# A helical minibinder against a cyanobacterial helix-turn-helix domain

## The starting design

The target was a helix-turn-helix domain protein from Cyanophyceae, and the binder was an 86-residue helical miniprotein.

Target sequence: MGYVRLKIRELAEQRGWTLKDVANRSGVNYNTVRSYVQRGALNTVDLSAVFKIAQAFEVTLEELVEVVED

Starting design: LPSLSPSARRIIRQVRILAIIAAYEYRATGSTDVVERVLRILRDYRRENPEAAEEIERMIEAARRFLARPSPESQEAFLRFLRENQ

Folding the sequences together gives this model.
Amino acid sequence: MGYVRLKIRELAEQRGWTLKDVANRSGVNYNTVRSYVQRGALNTVDLSAVFKIAQAFEVTLEELVEVVED
Amino acid sequence: LPSLSPSARRIIRQVRILAIIAAYEYRATGSTDVVERVLRILRDYRRENPEAAEEIERMIEAARRFLARPSPESQEAFLRFLRENQ
């Protein structure tokens, strides 16, 4: 079964950022950022948060979002 | 899609990912709320990006087709459309 996840940890590691840095730079609440990292599959997502995180990393949604297929 | 600018291609790829997210939210929750929200976003993008409007309109039509009869089968058809039109 396929699912969607956000590559936040990978992108943050590439930049030397902590998850707190991601939250501060994106304006997304730290607990939300941490939750997205800790969950593999997204069941519910705040689209505004996804856009803000992509903007903070300066990546497209294709670079942030991993579509995992089975 | 040989004539689309790089900017239009980026817009199309971005909105396609939004639609994919919405389709997976339906699979996970049984709710069409995120697809309906993405439809509103697609309409805004279509209005603001005339070069990409034809491709965005195709995504809008696919989303509407899914919303007319939401089911695991129509969700799979929606995902197939989105993934094959990259």

All structures and binding outcomes described here were computed, not measured.

Binder helix 1 supplied most of the interface. Toward its beginning, R13 formed a salt bridge with target E62, Q14 lay against target L61, and L18 met target F51 and L61. In the middle, I17, I20 and I21 covered target E62, V65 and V67. Farther along, Y24, E25, R27 and A28 reached the target's first four residues and its loop at N43 and T44. From helix 4, binder R83 formed a salt bridge with target E69.

Each design was made from the best one so far, called the template, and compared with it. All replacements were in the binder.

## Helix 1 and the adjoining edge of helix 2

The first design carried I21L, at a helix 1 position that rested on target V65. In this variant, the predicted interaction with the target was weakened, and no reliable binding arrangement emerged. Leucine is as large and as nonpolar as isoleucine but branches farther from the backbone, so the site was probably sensitive to shape.

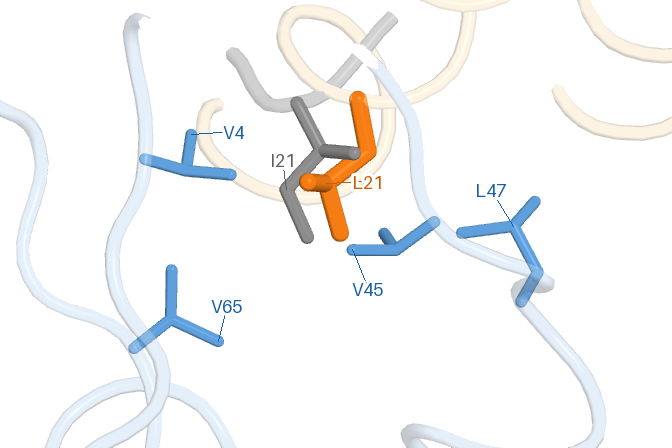
I21L near target V4, V45, L47 and V65, with the old side chain in gray, the new one in orange and target residues in blue. In every panel, a dashed line is a polar contact in that particular model; some don't hold up in repeat predictions, and the text doesn't count them.

R37N was examined next, at a helix 2 residue that only grazed target L47. Predicted binding was essentially unaffected, and the template was kept. Asparagine grazed L47 in the same way, suggesting that the arginine's length and charge contributed little.

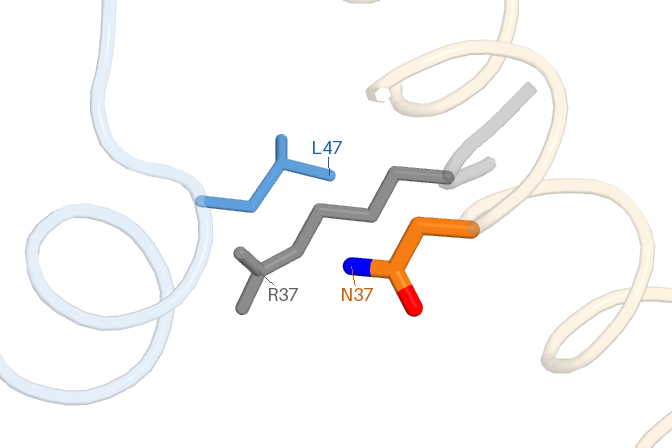
R37N beside target L47.

I17H replaced a helix 1 side chain lying against target E62 and V65. Grafting it onto the template loosened the modelled grip, and the binder's placement became uncertain. A rigid, polar ring may have been hard to accommodate next to the nonpolar V65.

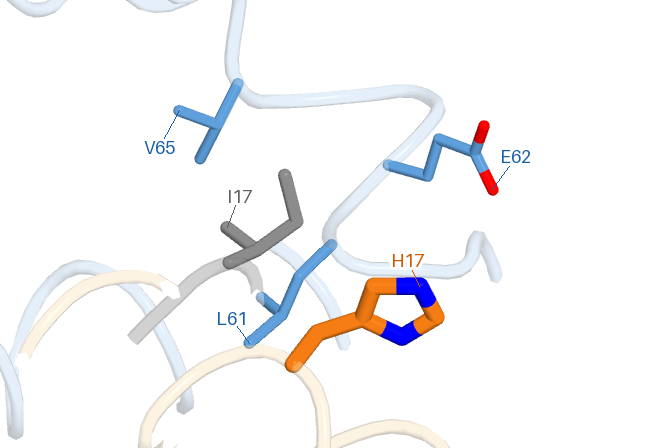
I17H with target L61, E62 and V65.

E25Y put an aromatic ring late in helix 1, where glutamate had touched target T44. In this variant, the computed interaction was preserved. Tyrosine leaned on target V45 instead, apparently trading one loop contact for another of similar value, and it was not adopted.

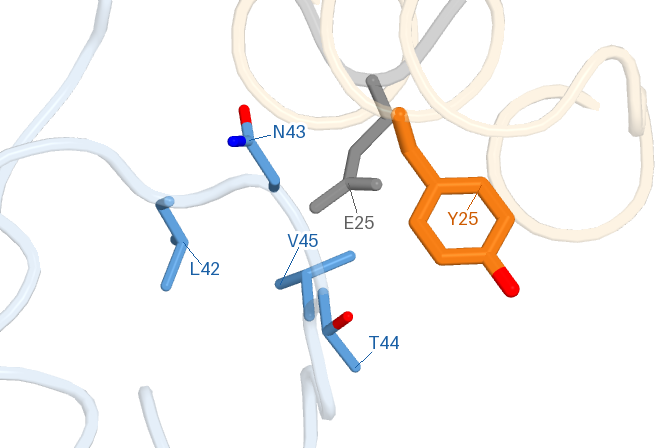
E25Y alongside target L42, N43, T44 and V45.

I21L+E25Q+A28I changed helix 1 residues that had contacted target V65, T44 and N43, respectively. Expected binding stayed about the same, so the template stood. L21 shifted to target V45, Q25 touched T44 and V45 and hydrogen-bonded to the V45 backbone, and I28 remained on N43. Because I21L alone had been unfavorable, one or both of its companions probably compensated for it.

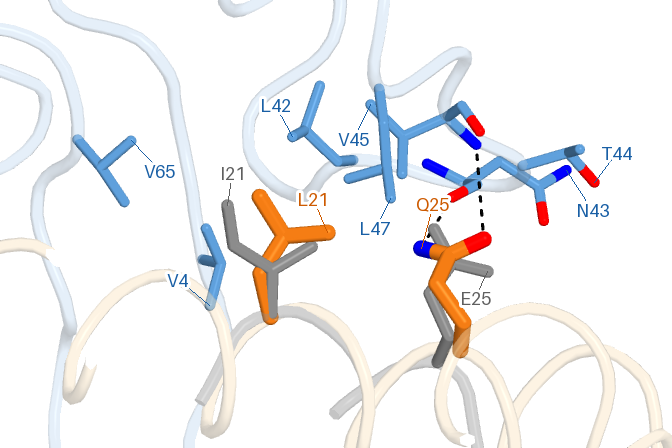
E25Q and I21L among target V4, L42, N43, T44, V45, L47 and V65.

## Positions facing target L47, F51 and the L61–V67 stretch

I21M+I41L+Y45M combined a replacement over target V65 with two in helix 2, where I41 had brushed target L47 and Y45 had brushed target F51. Grafting the set onto the template loosened its predicted grip and left no well-defined complex. All three new side chains were nonpolar, so hydrophobic character alone seemed insufficient, although this design could not identify which was at fault.

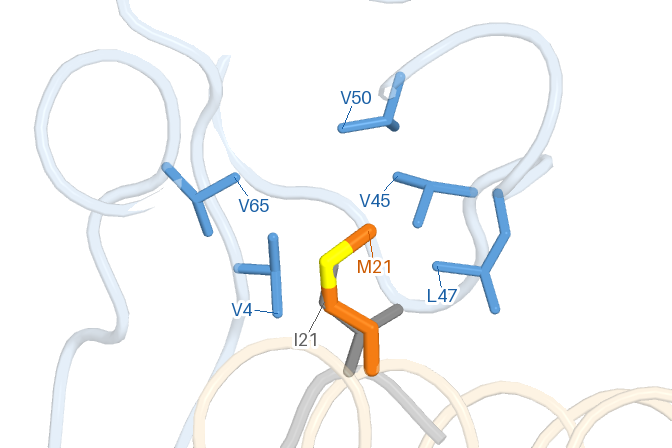
I21M with target V4, V45, L47, V50 and V65.

R13Y+I17K+I20Y altered the helix 1 salt bridge to target E62 and the isoleucines covering target E62, V65 and V67. In this variant, the modelled interaction was weakened, and the binder could not be placed with confidence. Losing the ion pair, putting a charge beside V65 and crowding V67 were all plausible causes, but they were not separated.

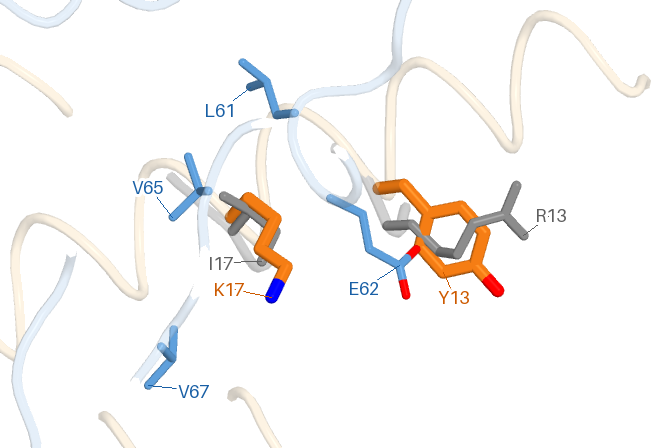
I17K and R13Y facing target L61, E62, V65 and V67.

Y45L was then examined alone, at the helix 2 tyrosine that made only marginal contact with target F51. Predicted binding was diminished, with no dependable docking arrangement. So light a contact did not readily explain the loss. The ring may have supported the binder's own helices.

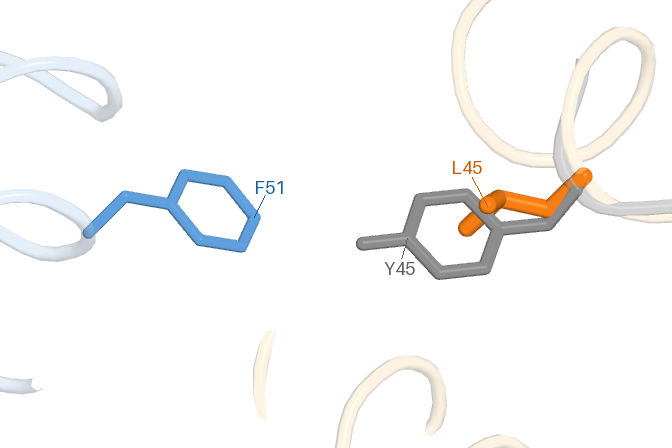
Y45L near target F51, with the variant laid onto the earlier design's pose.

Q14Y enlarged the helix 1 residue that lay against target L61. Grafting it onto the template loosened the computed grip, and the binding mode was left unresolved. The ring may have been too bulky for a position so close to the start of the target helix carrying L61 and E62.

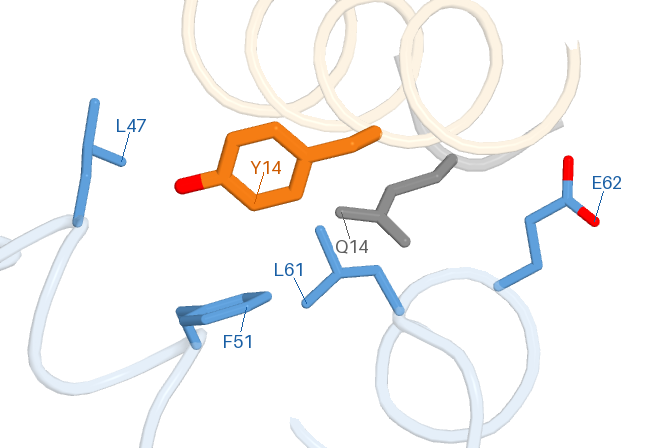
Q14Y with target L47, F51, L61 and E62.

I17A trimmed the side chain over target E62 and V65 to a methyl group. In this variant, the predicted interaction was preserved, and the template was retained. Alanine only skimmed E62, and binder I20 lost its contact with target V67. Taken with I17H, this suggested that position 17 tolerated lost bulk better than a polar ring.

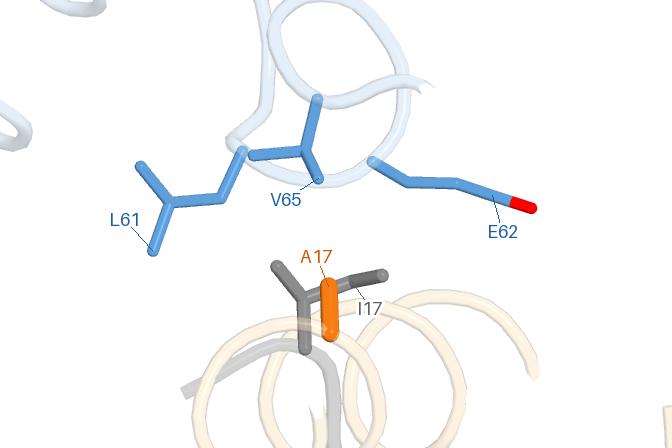
I17A opposite target L61, E62 and V65.

L18R was examined at the helix 1 leucine nestled against target F51 and L61. Expected binding was diminished, and no convincing complex formed in the model. A long, charged side chain was probably a poor match for two nonpolar residues that offered no compensating charge.

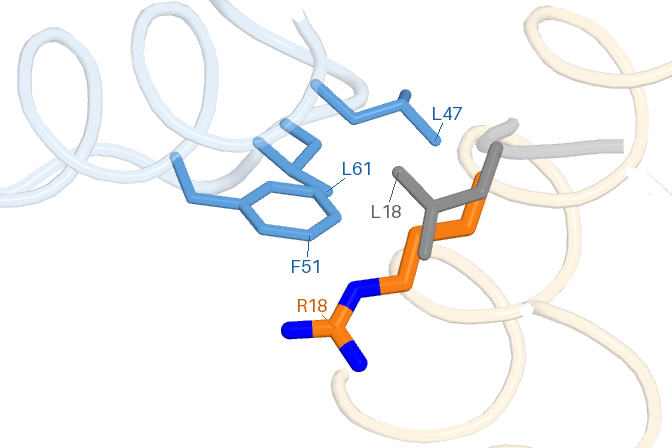
L18R next to target L47, F51 and L61.

L18N+R27E+R37V changed the same leucine, the helix 1 arginine touching target M1, and the helix 2 arginine at the fringe of target L47. Grafting these onto the template loosened its modelled grip and left the binder's position in doubt. A polar residue against F51 and L61 was a reasonable suspect, given L18R, but the other replacements could also have contributed.

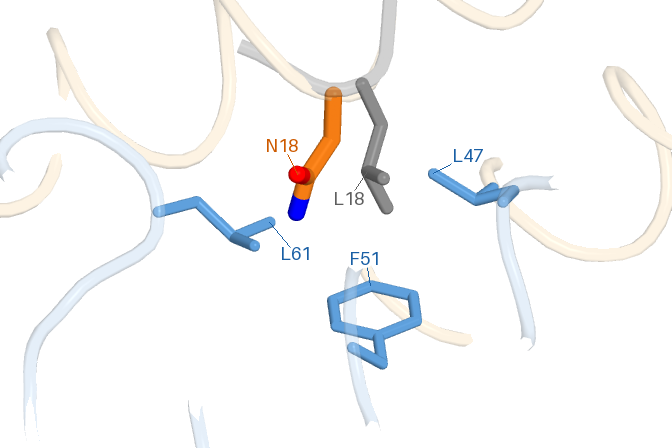
L18N next to target L47, F51 and L61.

## The N43–V45 loop and the binder's periphery

E25D+R37E+L79I shortened the acid touching target T44, reversed the charge near target L47, and altered a helix 4 residue with no consistent target contact. In this variant, the predicted interaction was strengthened, and it became the template. D25 lay against target V45 and hydrogen-bonded to its backbone, E37 settled onto L47, and binder V34 gained a contact with V45. Closer engagement of helix 2 may have helped, but no single replacement could be credited.

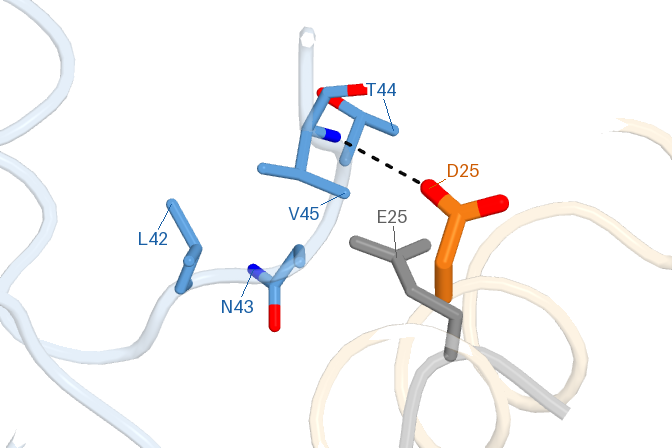
E25D alongside target L42, N43, T44 and V45.

S5P was examined in the loop ahead of helix 1, where serine had no persistent contact with the target. Computed binding was essentially unaffected, and the replacement was not kept. Proline also stayed clear of the target, so any stiffening of this loop appeared to matter little.

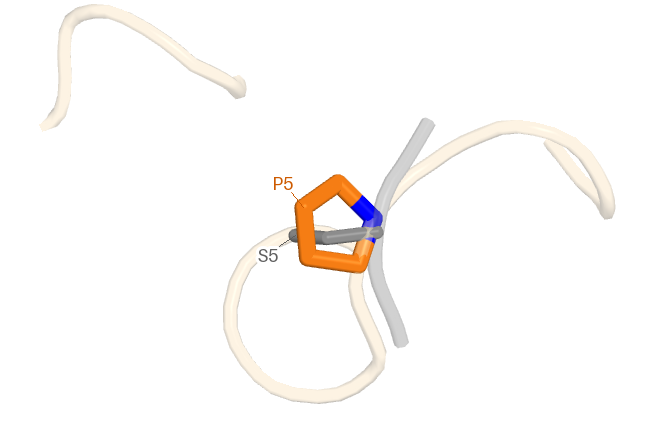
S5P, with no target residue close enough to be drawn.

## Helix 1 opposite target L61 and E62

Q14D placed a short acid where glutamine had lain against target L61. Grafting it onto the template improved the predicted grip, and this design became the new template. Aspartate kept the L61 contact and added hydrogen bonds to the backbone of target L61 and E62. These residues begin a helix, where backbone NH groups lack their usual partners and the helix dipole favors negative charge. D14 therefore probably acted as a helix cap supplied by the binder.

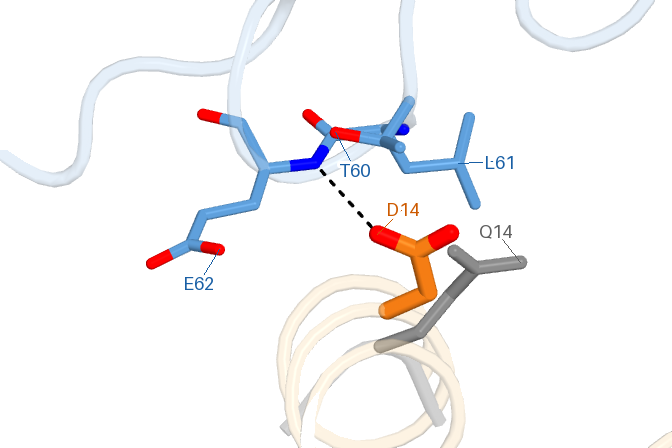
Q14D with target T60, L61 and E62.

R13Y+L18M+E37I replaced the salt bridge to target E62, the leucine on target F51 and L61, and the glutamate on target L47. In this variant, the modelled interaction was greatly weakened, and no trustworthy placement was found. Several separate contacts were disturbed at once, so the cause could not be assigned. Both designs containing R13Y had lost ground, but neither isolated it.

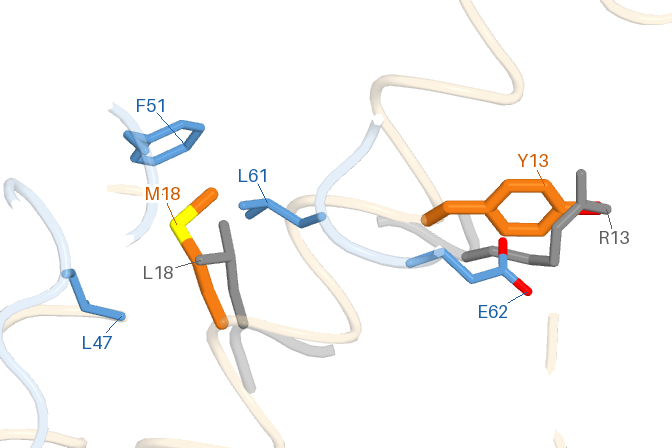
L18M and R13Y facing target L47, F51, L61 and E62.

D14L was examined next, exchanging the aspartate bonded to the backbone of target L61 and E62 for a nonpolar residue of similar shape. Predicted binding was diminished, and D14 was retained. Leucine still touched L61 but could not form the hydrogen bonds. This supported the inference that aspartate's advantage came from polar contacts with the backbone.

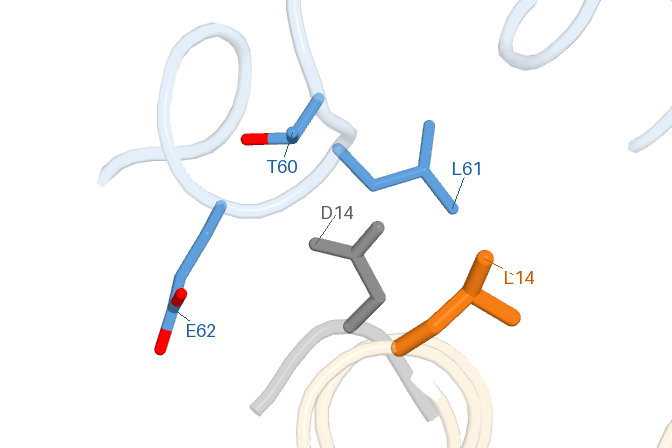
D14L with target T60, L61 and E62.

## Helix 1 opposite target T44, V45 and L47

D25H replaced the aspartate that touched target V45 and bonded to its backbone. Grafting it onto the template greatly improved the computed grip, and the variant became the template. Histidine lay against target T44, and the backbone bond was gone. Binder I21 left target V65 and gained L47, binder I41 came to rest on target F51, and binder A28 lost target N43. The benefit may have come from this reseating against the nonpolar surface. A ring alone seemed insufficient, since tyrosine had been neutral here, albeit on an earlier template.

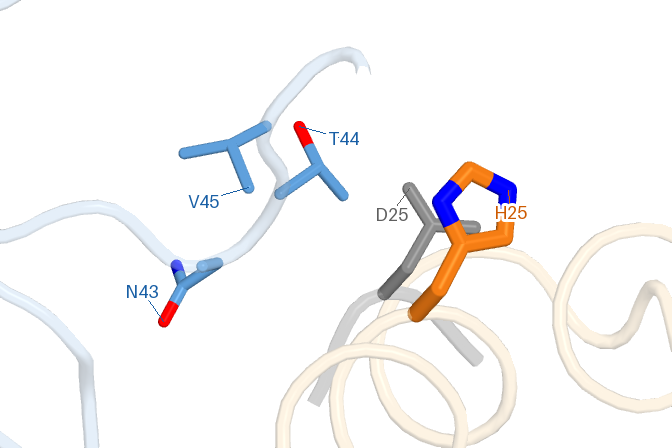
D25H beside target N43, T44 and V45.

I21M was then tested alone, with the isoleucine now lying against target V45 and L47. In this variant, the predicted interaction was greatly weakened, and the template was kept. Methionine reached target V45, V50 and V65 but lost L47. As with I21L, the result suggested that the compact, β-branched shape of isoleucine suited this site, and that longer reach was no substitute.

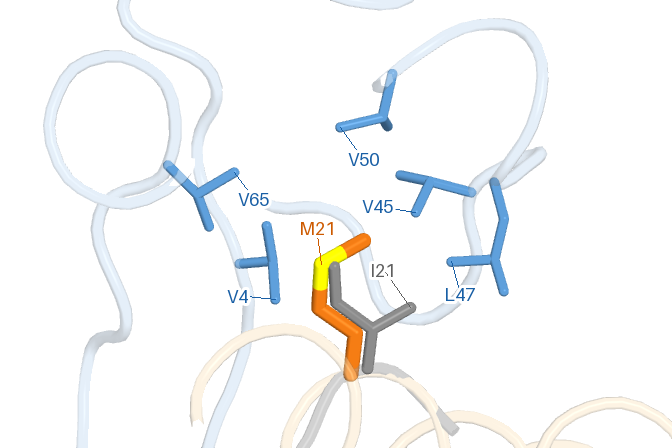
I21M among target V4, V45, L47, V50 and V65.

## The resulting complex

The best design overall was the D25H variant, which differed from the start by Q14D+E25H+R37E+L79I. It was predicted to bind far better than the starting design, and its interface was modelled with confidence.

Final design: LPSLSPSARRIIRDVRILAIIAAYHYRATGSTDVVEEVLRILRDYRRENPEAAEEIERMIEAARRFLARPSPESQEAFIRFLRENQ

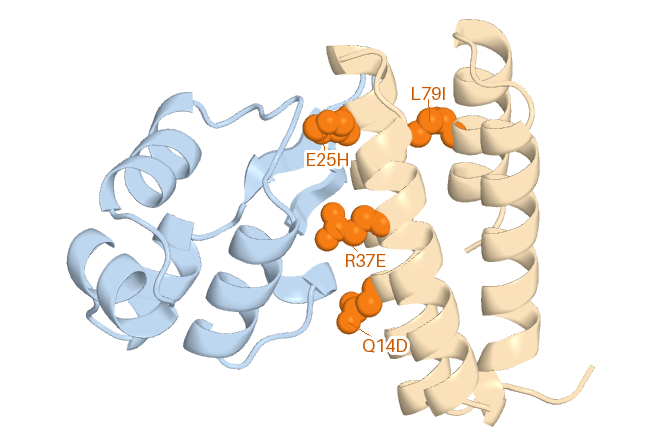
The whole final complex, with the target in pale blue, the binder in pale orange and the side chains that differ from the start as orange spheres.

## What the target favored in a binder

The predictions favored a helix laid across the nonpolar surface formed by target V45, L47, F51 and L61. At its center, they favored binder L18 on F51 and L61, and binder I21 on V45 and L47. From helix 2, V34 and E37 met target L47 and I41 met target F51. Binder I17 and I20 extended the coverage to target V65 and V67, although alanine was tolerated at 17.

On either side of this center, the clearest preferences were aspartate at binder position 14, bonding to the backbone of target L61 and E62, and histidine at position 25, against target T44. The final model also retained salt bridges from binder R13 to target E62 and from binder R83 to target E69. Binder Y24 lay along target G2, Y3 and V4, and binder R27 bonded to the G2 backbone. None of these four binder residues was varied alone.

The predictions disfavored tyrosine or leucine in place of the polar residue at 14, histidine at 17, arginine at 18, and leucine or methionine as lone replacements at 21. They also favored keeping binder Y45 over leucine, despite how little it touched the target.